Interviewer: The target is a DUF2383 domain-containing protein from Clostridia, possibly just one domain of it: MNQTVSLLKEIWSGARQGLESLRAILDITDDTNFRNELYNQETQYQNIVRDAENQLAAQNDRPDGVNAMTRVCTWTGIRMDTFANKSTPHLIGMIIQGNTMGIIEITKVRADYPEADQNAHSLAAALITLQQDNIDRCLPLLQQAEALTAAR

The starting minibinder is: EEEKLSKLDFSGLSSEILRVLARALKLLMRRAGQDPSQVDEFIEALKRGDSEQVDDFVDFLREAFGIQ

Modelled complex:
Amino acid sequence: MNQTVSLLKEIWSGARQGLESLRAILDITDDTNFRNELYNQETQYQNIVRDAENQLAAQNDRPDGVNAMTRVCTWTGIRMDTFANKSTPHLIGMIIQGNTMGIIEITKVRADYPEADQNAHSLAAALITLQQDNIDRCLPLLQQAEALTAAR
Amino acid sequence: EEEKLSKLDFSGLSSEILRVLARALKLLMRRAGQDPSQVDEFIEALKRGDSEQVDDFVDFLREAFGIQ
Repeated sequence: MNQTVSLLKEIWSGARQGLESLRAILDITDDTNFRNELYNQETQYQNIVRDAENQLAAQNDRPDGVNAMTRVCTWTGIRMDTFANKSTPHLIGMIIQGNTMGIIEITKVRADYPEADQNAHSLAAALITLQQDNIDRCLPLLQQAEALTAAR
Repeated sequence: EEEKLSKLDFSGLSSEILRVLARALKLLMRRAGQDPSQVDEFIEALKRGDSEQVDDFVDFLREAFGIQ
């Protein structure tokens, strides 16, 4: 498998894990502000997934599927924790955790595939930037949610 | 070029991303009952591209966050 295809498959896998996890949390949370944030993240993750699929298709390849995403199993841990604790601060914390671990994993993967083409590296950088932006938006949401919980 | 992110050798992370990671990791560590000062050592390992120390801390994070 060439480095471009390998990097693109990892990008696709990370973005799909993000999508599936936030959708699971959308099924649980009734906090309006957090739901609106998650819809925004969903749109942005969908754009990453589509771009990875288009670049893979240009390489005459396709994604390996969700089950090949074991390295981004951050969402498995999030799924277990989410089921046990459905409070808004906990759920926002899980989103921050997933995006944080995602940045670290994609950064390591980029370093493994230095010869991947520029479009694949640009997409990896876009995923990192999205995950950074998601964290930046979610940190004040968490603080607000924690303040409301403490006041009650 | 997006190589602003590649100023960091094997980490591939810009100063902006490192600041966000540090803030997020310290918060997550506190919520997991762990010492957030350990994050500073991790950020330095990322800056150096110390793959073994980075991998060791990622394993620690997975255990602390209940991802394993």

Where do they meet?

Designer: On a mostly helical target surface, with a nonpolar stretch including Ile96, Met101, Ile103 and Ile104, bordered by charged residues. The binder mainly uses its first and third helices. Here, residues numbered up to 68 are the binder's and higher ones are the target's. Every structure and binding outcome we discuss is predicted, not measured.

Interviewer: What does the first step, Arg31His with Phe65Tyr, do?

Designer: Arg31 hydrogen-bonds to the target's Pro89 backbone, touches Leu142 and salt-bridges Glu146; Phe65 lies against Gln97 and Met101. The modelled interface deteriorates sharply. His31 reaches only His90, probably too short to replace arginine, and Tyr65 loses Met101.

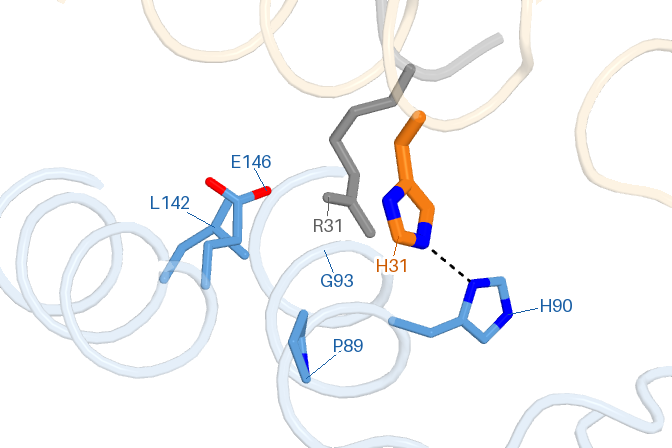
Arg31His near Pro89 and Glu146, with the old side chain gray, the new one orange and target residues blue. Only one of the repeated predictions is pictured each time, with dashes for its possible hydrogen bonds; the text counts only contacts that most of the models share.

Interviewer: And Ile17Ala with Arg31Met?

Designer: Ile17 rests on the target's Ile128, and Arg31 has the partners just described. The calculation strongly disfavors the pair. Ala17 loses Ile128, while Met31 meets Gly93 and cannot form the salt bridge. Either loss could be responsible.

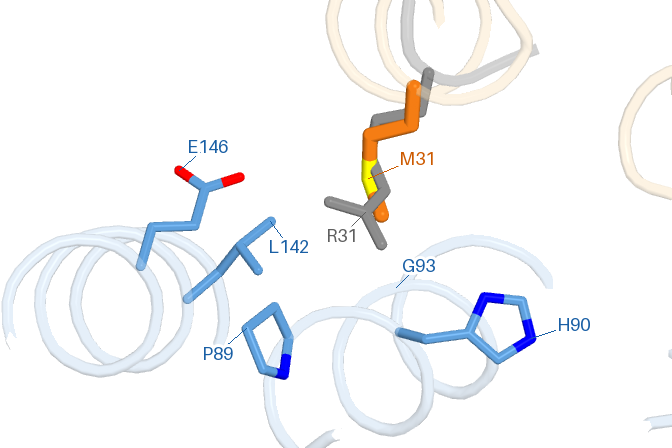
Arg31Met near Gly93 and Glu146.

Interviewer: What about Glu16Val and Leu21Ile?

Designer: Glu16 grazes Gln132, and Leu21 sits against Ile103. This scores below the incumbent, still the starting design. The partners are unchanged, so the contacts offer no explanation.

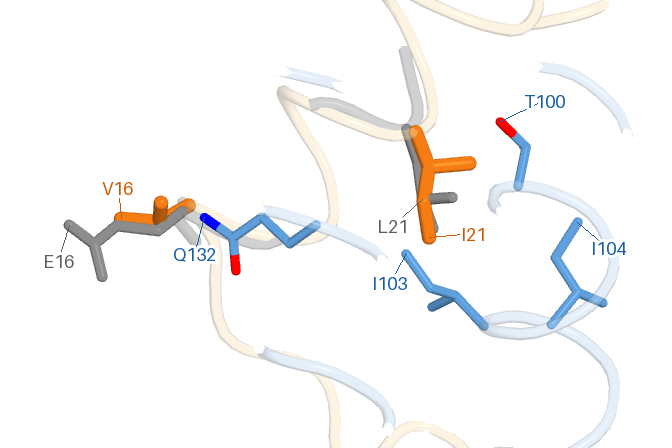
Leu21Ile and Glu16Val, with Ile103 and Gln132.

Interviewer: Next come Leu5Met, Arg23Glu and Leu28Thr.

Designer: Leu5 has no steady partner, Arg23 touches Leu139, and Leu28 covers Ile96, Gln97 and Thr100. The step is computed to be highly unfavorable. The binder shifts, and although Glu23 hydrogen-bonds to Gln143, Thr28 reaches only Gly93. Losing leucine's nonpolar bulk may unseat the helix.

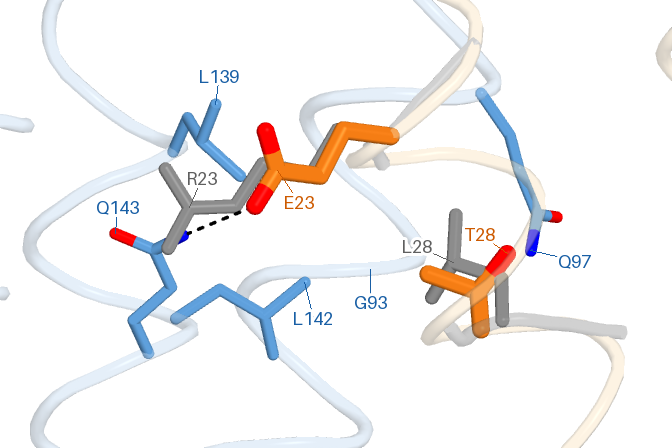
Leu28Thr and Arg23Glu near Gly93 and Gln143, with the old binder laid onto the new pose.

Interviewer: How do Val20Thr and Ala24Ser fare?

Designer: Val20 contacts Gln132 and Ile135; Ala24 contacts Thr100. The modelled interface improves, making this the incumbent. Both positions keep their packing and add hydrogen bonds, Thr20 to Asp136 and Ser24 to Thr100. Small hydroxyl-bearing side chains seem to satisfy polar neighbors without crowding them, though the credit is shared.

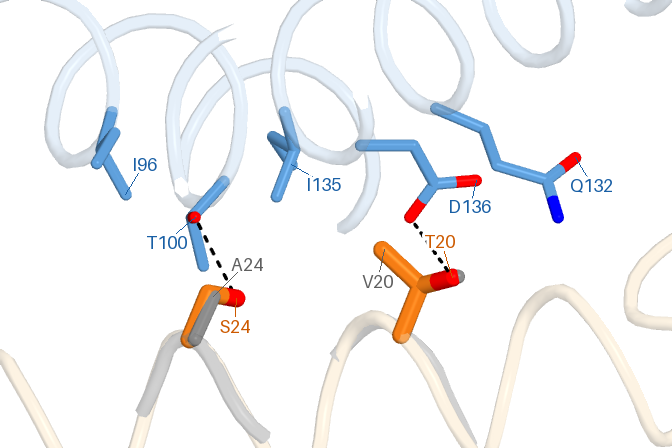
Val20Thr and Ala24Ser, with Thr100 and Asp136.

Interviewer: In the binder's early loop, what of Phe10Leu and Leu13His?

Designer: Phe10 spans Thr107 and Ala111, and Leu13 also leans on Thr107. The calculation disfavors the change. Leu10 loses Ala111, His13 finds no steady partner, and Thr20's bond to Asp136 disappears. The loop probably needs its nonpolar coverage.

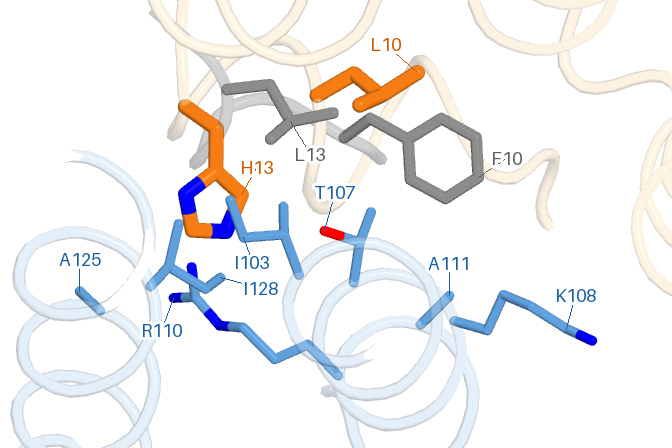
Phe10Leu and Leu13His, with Thr107 and Ala111.

Interviewer: And Phe10Tyr, Gly12Ile and Val58Thr together?

Designer: Phe10 has those same partners, Gly12 brushes Arg110, and Val58 only skims Met101, Ile104 and Lys108. This scores above the incumbent and replaces it. Tyr10 retains the ring's contacts, Ile12 settles against Arg110, Ala125 and Ile128, and Thr58 engages Ile104 and Lys108. Filling the space beside glycine plausibly helps, but no substitution is isolated.

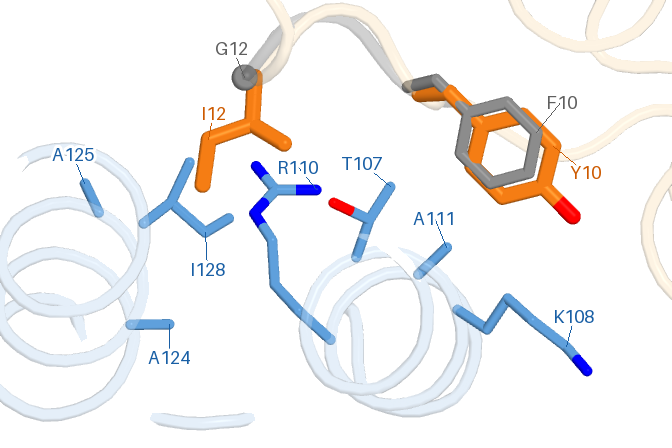
Phe10Tyr and Gly12Ile, with Thr107, Arg110, Ala125 and Ile128.

Interviewer: What happens with Ile12Arg and Leu27Arg?

Designer: Ile12 occupies that patch, and Leu27 lies on Leu142. The result scores far below the incumbent. No reliable binding arrangement emerges, so I cannot describe new contacts. Putting charges against nonpolar surfaces is a likely cost.

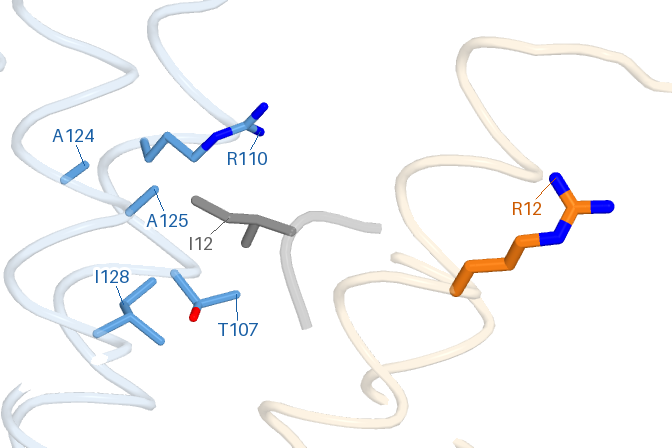
Ile12Arg near Arg110 and Ile128, with the variant laid onto the earlier design's pose.

Interviewer: Then Ile17Val, Phe65Val and Gly66Glu?

Designer: Ile17 touches Ile128 and Gln132, Phe65 touches Gln97 and Met101, and Gly66 has no regular partner. These are computed to be unfavorable. Val17 keeps its partners and Glu66 grazes Thr74, but Val65 loses Met101. Tyrosine lost it too, suggesting that phenylalanine fits particularly well.

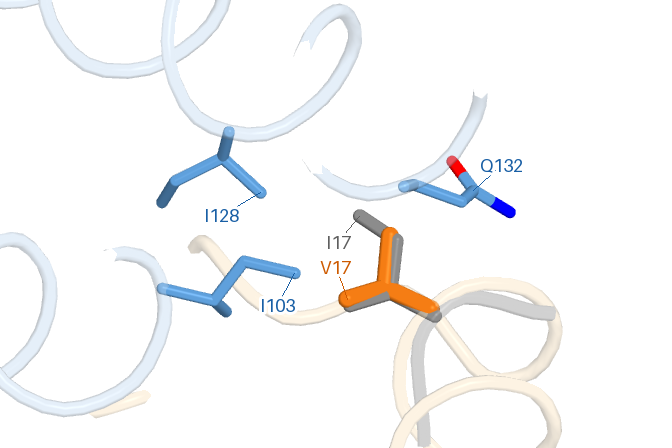
Ile17Val, with Ile128 and Gln132.

Interviewer: What about Arg23Val with Arg31Met?

Designer: In the incumbent, Arg23 salt-bridges Asp136 and lies along Leu139, while Arg31 only skims Pro89, His90, Gly93 and Glu146. The modelled interface deteriorates greatly. Val23 hardly reaches Leu139, Met31 meets Gly93 and Leu142, and both Arg23's bridge and Thr20's bond to Asp136 vanish. Leaving that acid unpartnered may be costly. Ile12 also slips off Ala125 and Ile128.

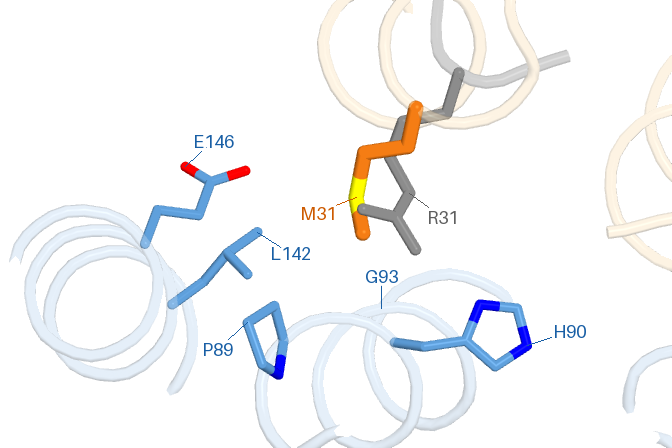
Arg31Met near Gly93 and Leu142.

Interviewer: And Ile12Arg paired with Ile67Ser?

Designer: Ile12 contacts Arg110, Ala125 and Ile128; Ile67 contacts Thr74. The pair is disfavored by the calculation. Neither replacement holds a steady contact. Arginine may be repelled by the target's Arg110, and serine may be too small to reach Thr74.

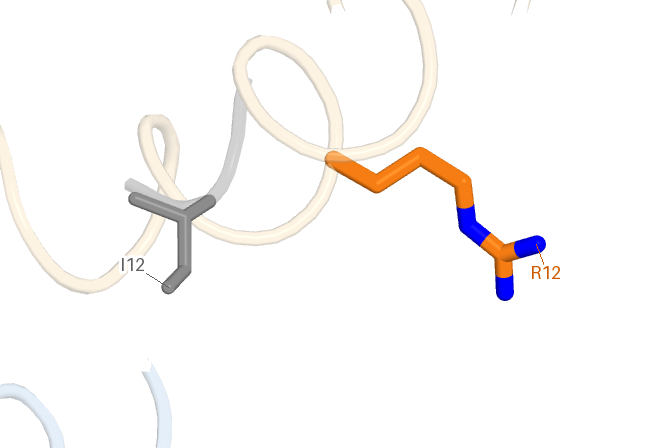
Ile12Arg, with the old binder laid onto the new pose and no target residue close enough to draw.

Interviewer: How about Asp9Asn, Arg23Lys and Arg62Val?

Designer: Asp9 brushes Arg110 and Ala111. Arg23 has Asp136 and Leu139, and Arg62 salt-bridges Glu105 while sitting near the like-charged Lys108. This scores below the incumbent. Asn9 gains packing against Ala111, but both salt bridges go. Lys23 keeps only Leu139, so positive charge alone seems insufficient there.

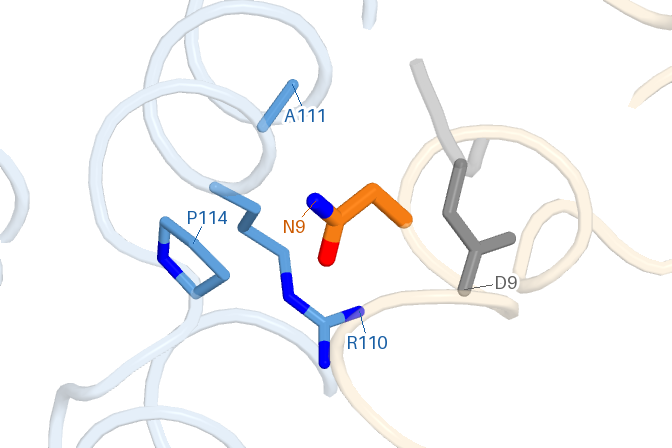
Asp9Asn, with Arg110 and Ala111.

Interviewer: What do Leu8Val and Ile67Met do?

Designer: Leu8 rests on Ala111, and Ile67 on Thr74. The pair scores about level with the incumbent, which stays. Val8 almost loses Ala111, while Met67 keeps Thr74 and adds Gln97 and Met101. The effects may cancel, or both may be small.

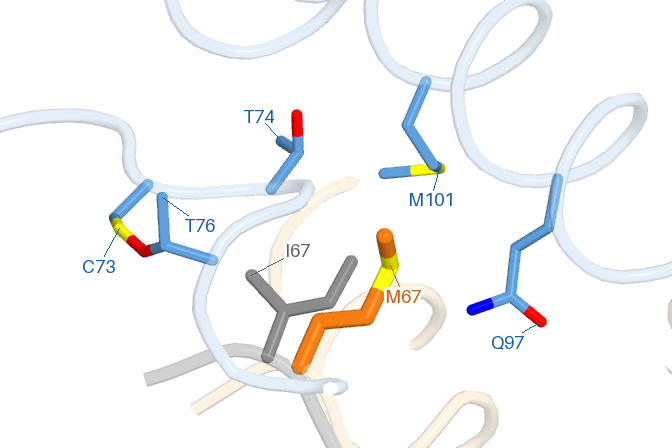
Ile67Met, with Thr74, Gln97 and Met101.

Interviewer: And Leu21Val with Ile67Leu?

Designer: Leu21 contacts Ile103, and Ile67 contacts Thr74. The calculation strongly disfavors this step. Val21 keeps Ile103 and Leu67 moves to Trp75; elsewhere, Ile12 loses Ala125 and Ile128, and Thr58 loses Ile104. Both isoleucine and valine at position 21 branch close to the backbone, which may disturb the helix's fit, but neither appears alone.

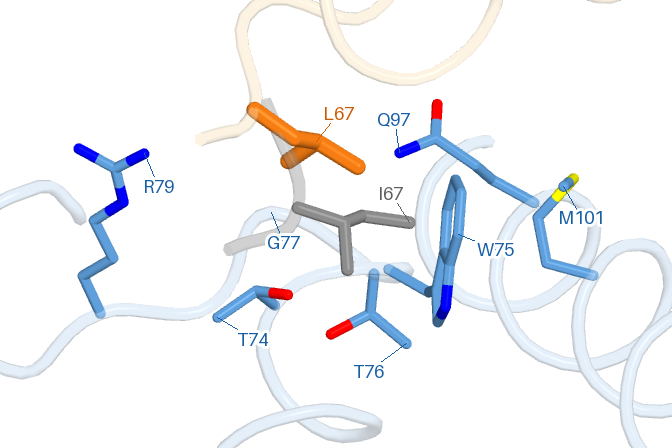
Ile67Leu, with Thr74 and Trp75.

Interviewer: What of Arg23Phe and Ile67Val?

Designer: Arg23 engages Asp136 and Leu139, and Ile67 again has Thr74. The change is computed to be unfavorable. Phe23 keeps Leu139 without the salt bridge, Val67 scarcely reaches Thr74, and Leu27 loses Leu142. A ring apparently replaces only arginine's packing role.

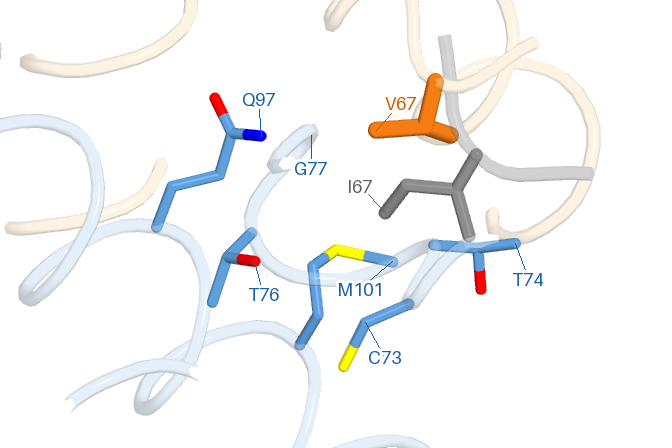
Ile67Val near Thr74.

Interviewer: And Gln53Glu, Arg62Lys and Gln68Asn?

Designer: Gln53 has no steady partner, Arg62 pairs with Glu105 near Lys108, and Gln68 grazes Thr76. The modelled interface is essentially unchanged in quality, so the incumbent remains. Glu53 and Asn68 make no lasting contact, and Lys62 only brushes Met101 and Glu105. That salt bridge may be dispensable, perhaps because repulsion from Lys108 offsets it.

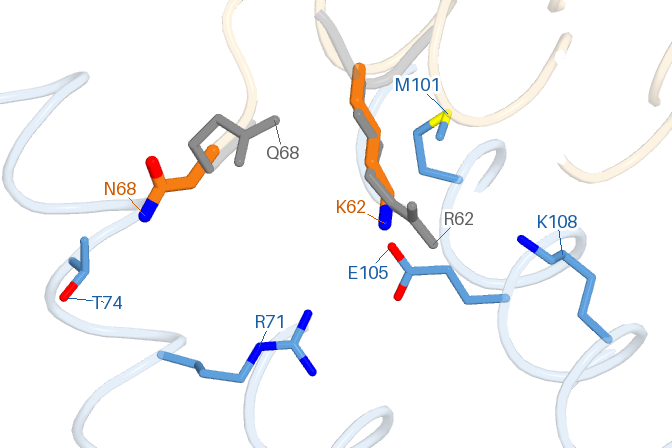
Arg62Lys and Gln68Asn, with Thr74, Glu105 and Lys108.

Interviewer: Which design comes out best overall?

Designer: The one carrying Phe10Tyr, Gly12Ile, Val20Thr, Ala24Ser and Val58Thr. It scores far above the start, with a confidently predicted interface: EEEKLSKLDYSILSSEILRTLARSLKLLMRRAGQDPSQVDEFIEALKRGDSEQVDDFTDFLREAFGIQ

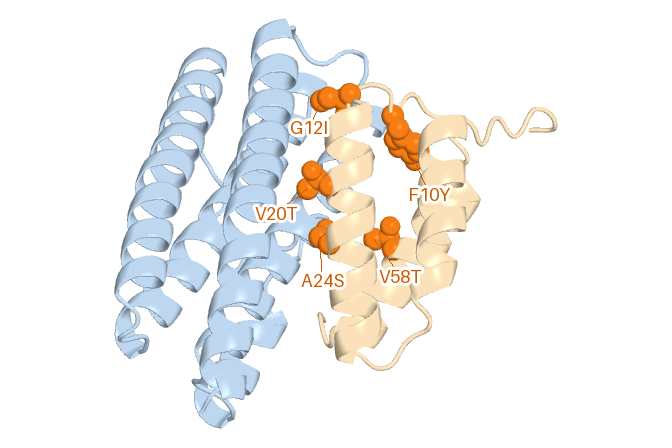
The final complex, with the target pale blue, the binder pale orange and side chains that differ from the start as orange spheres.

Interviewer: So what does this target want from a binder?

Designer: The predictions favor broad nonpolar coverage with well-placed polar groups, though the substitutions come in combinations, so individual roles are inferred. In the binder's early loop, they favor an aromatic at 10 over the target's Thr107 and Ala111, isoleucine at 12 against Ala125 and Ile128, and leucine at 13.

Along the first helix, Ile17, Leu21, Leu27 and Leu28 supply packing. Small hydroxyl side chains at 20 and 24 suit the target's Asp136 and Thr100, and arginine is preferred at 23, for Asp136, and at 31. On the third helix, Thr58 meets Ile104 and Lys108, and Phe65 covers Met101. Isoleucine or methionine at 67 reaches Thr74.

The predictions argue against shrinking the packing residues of the helices, putting arginine on the nonpolar patches, or replacing Arg23 or Arg31, even with a side chain that still touches the target.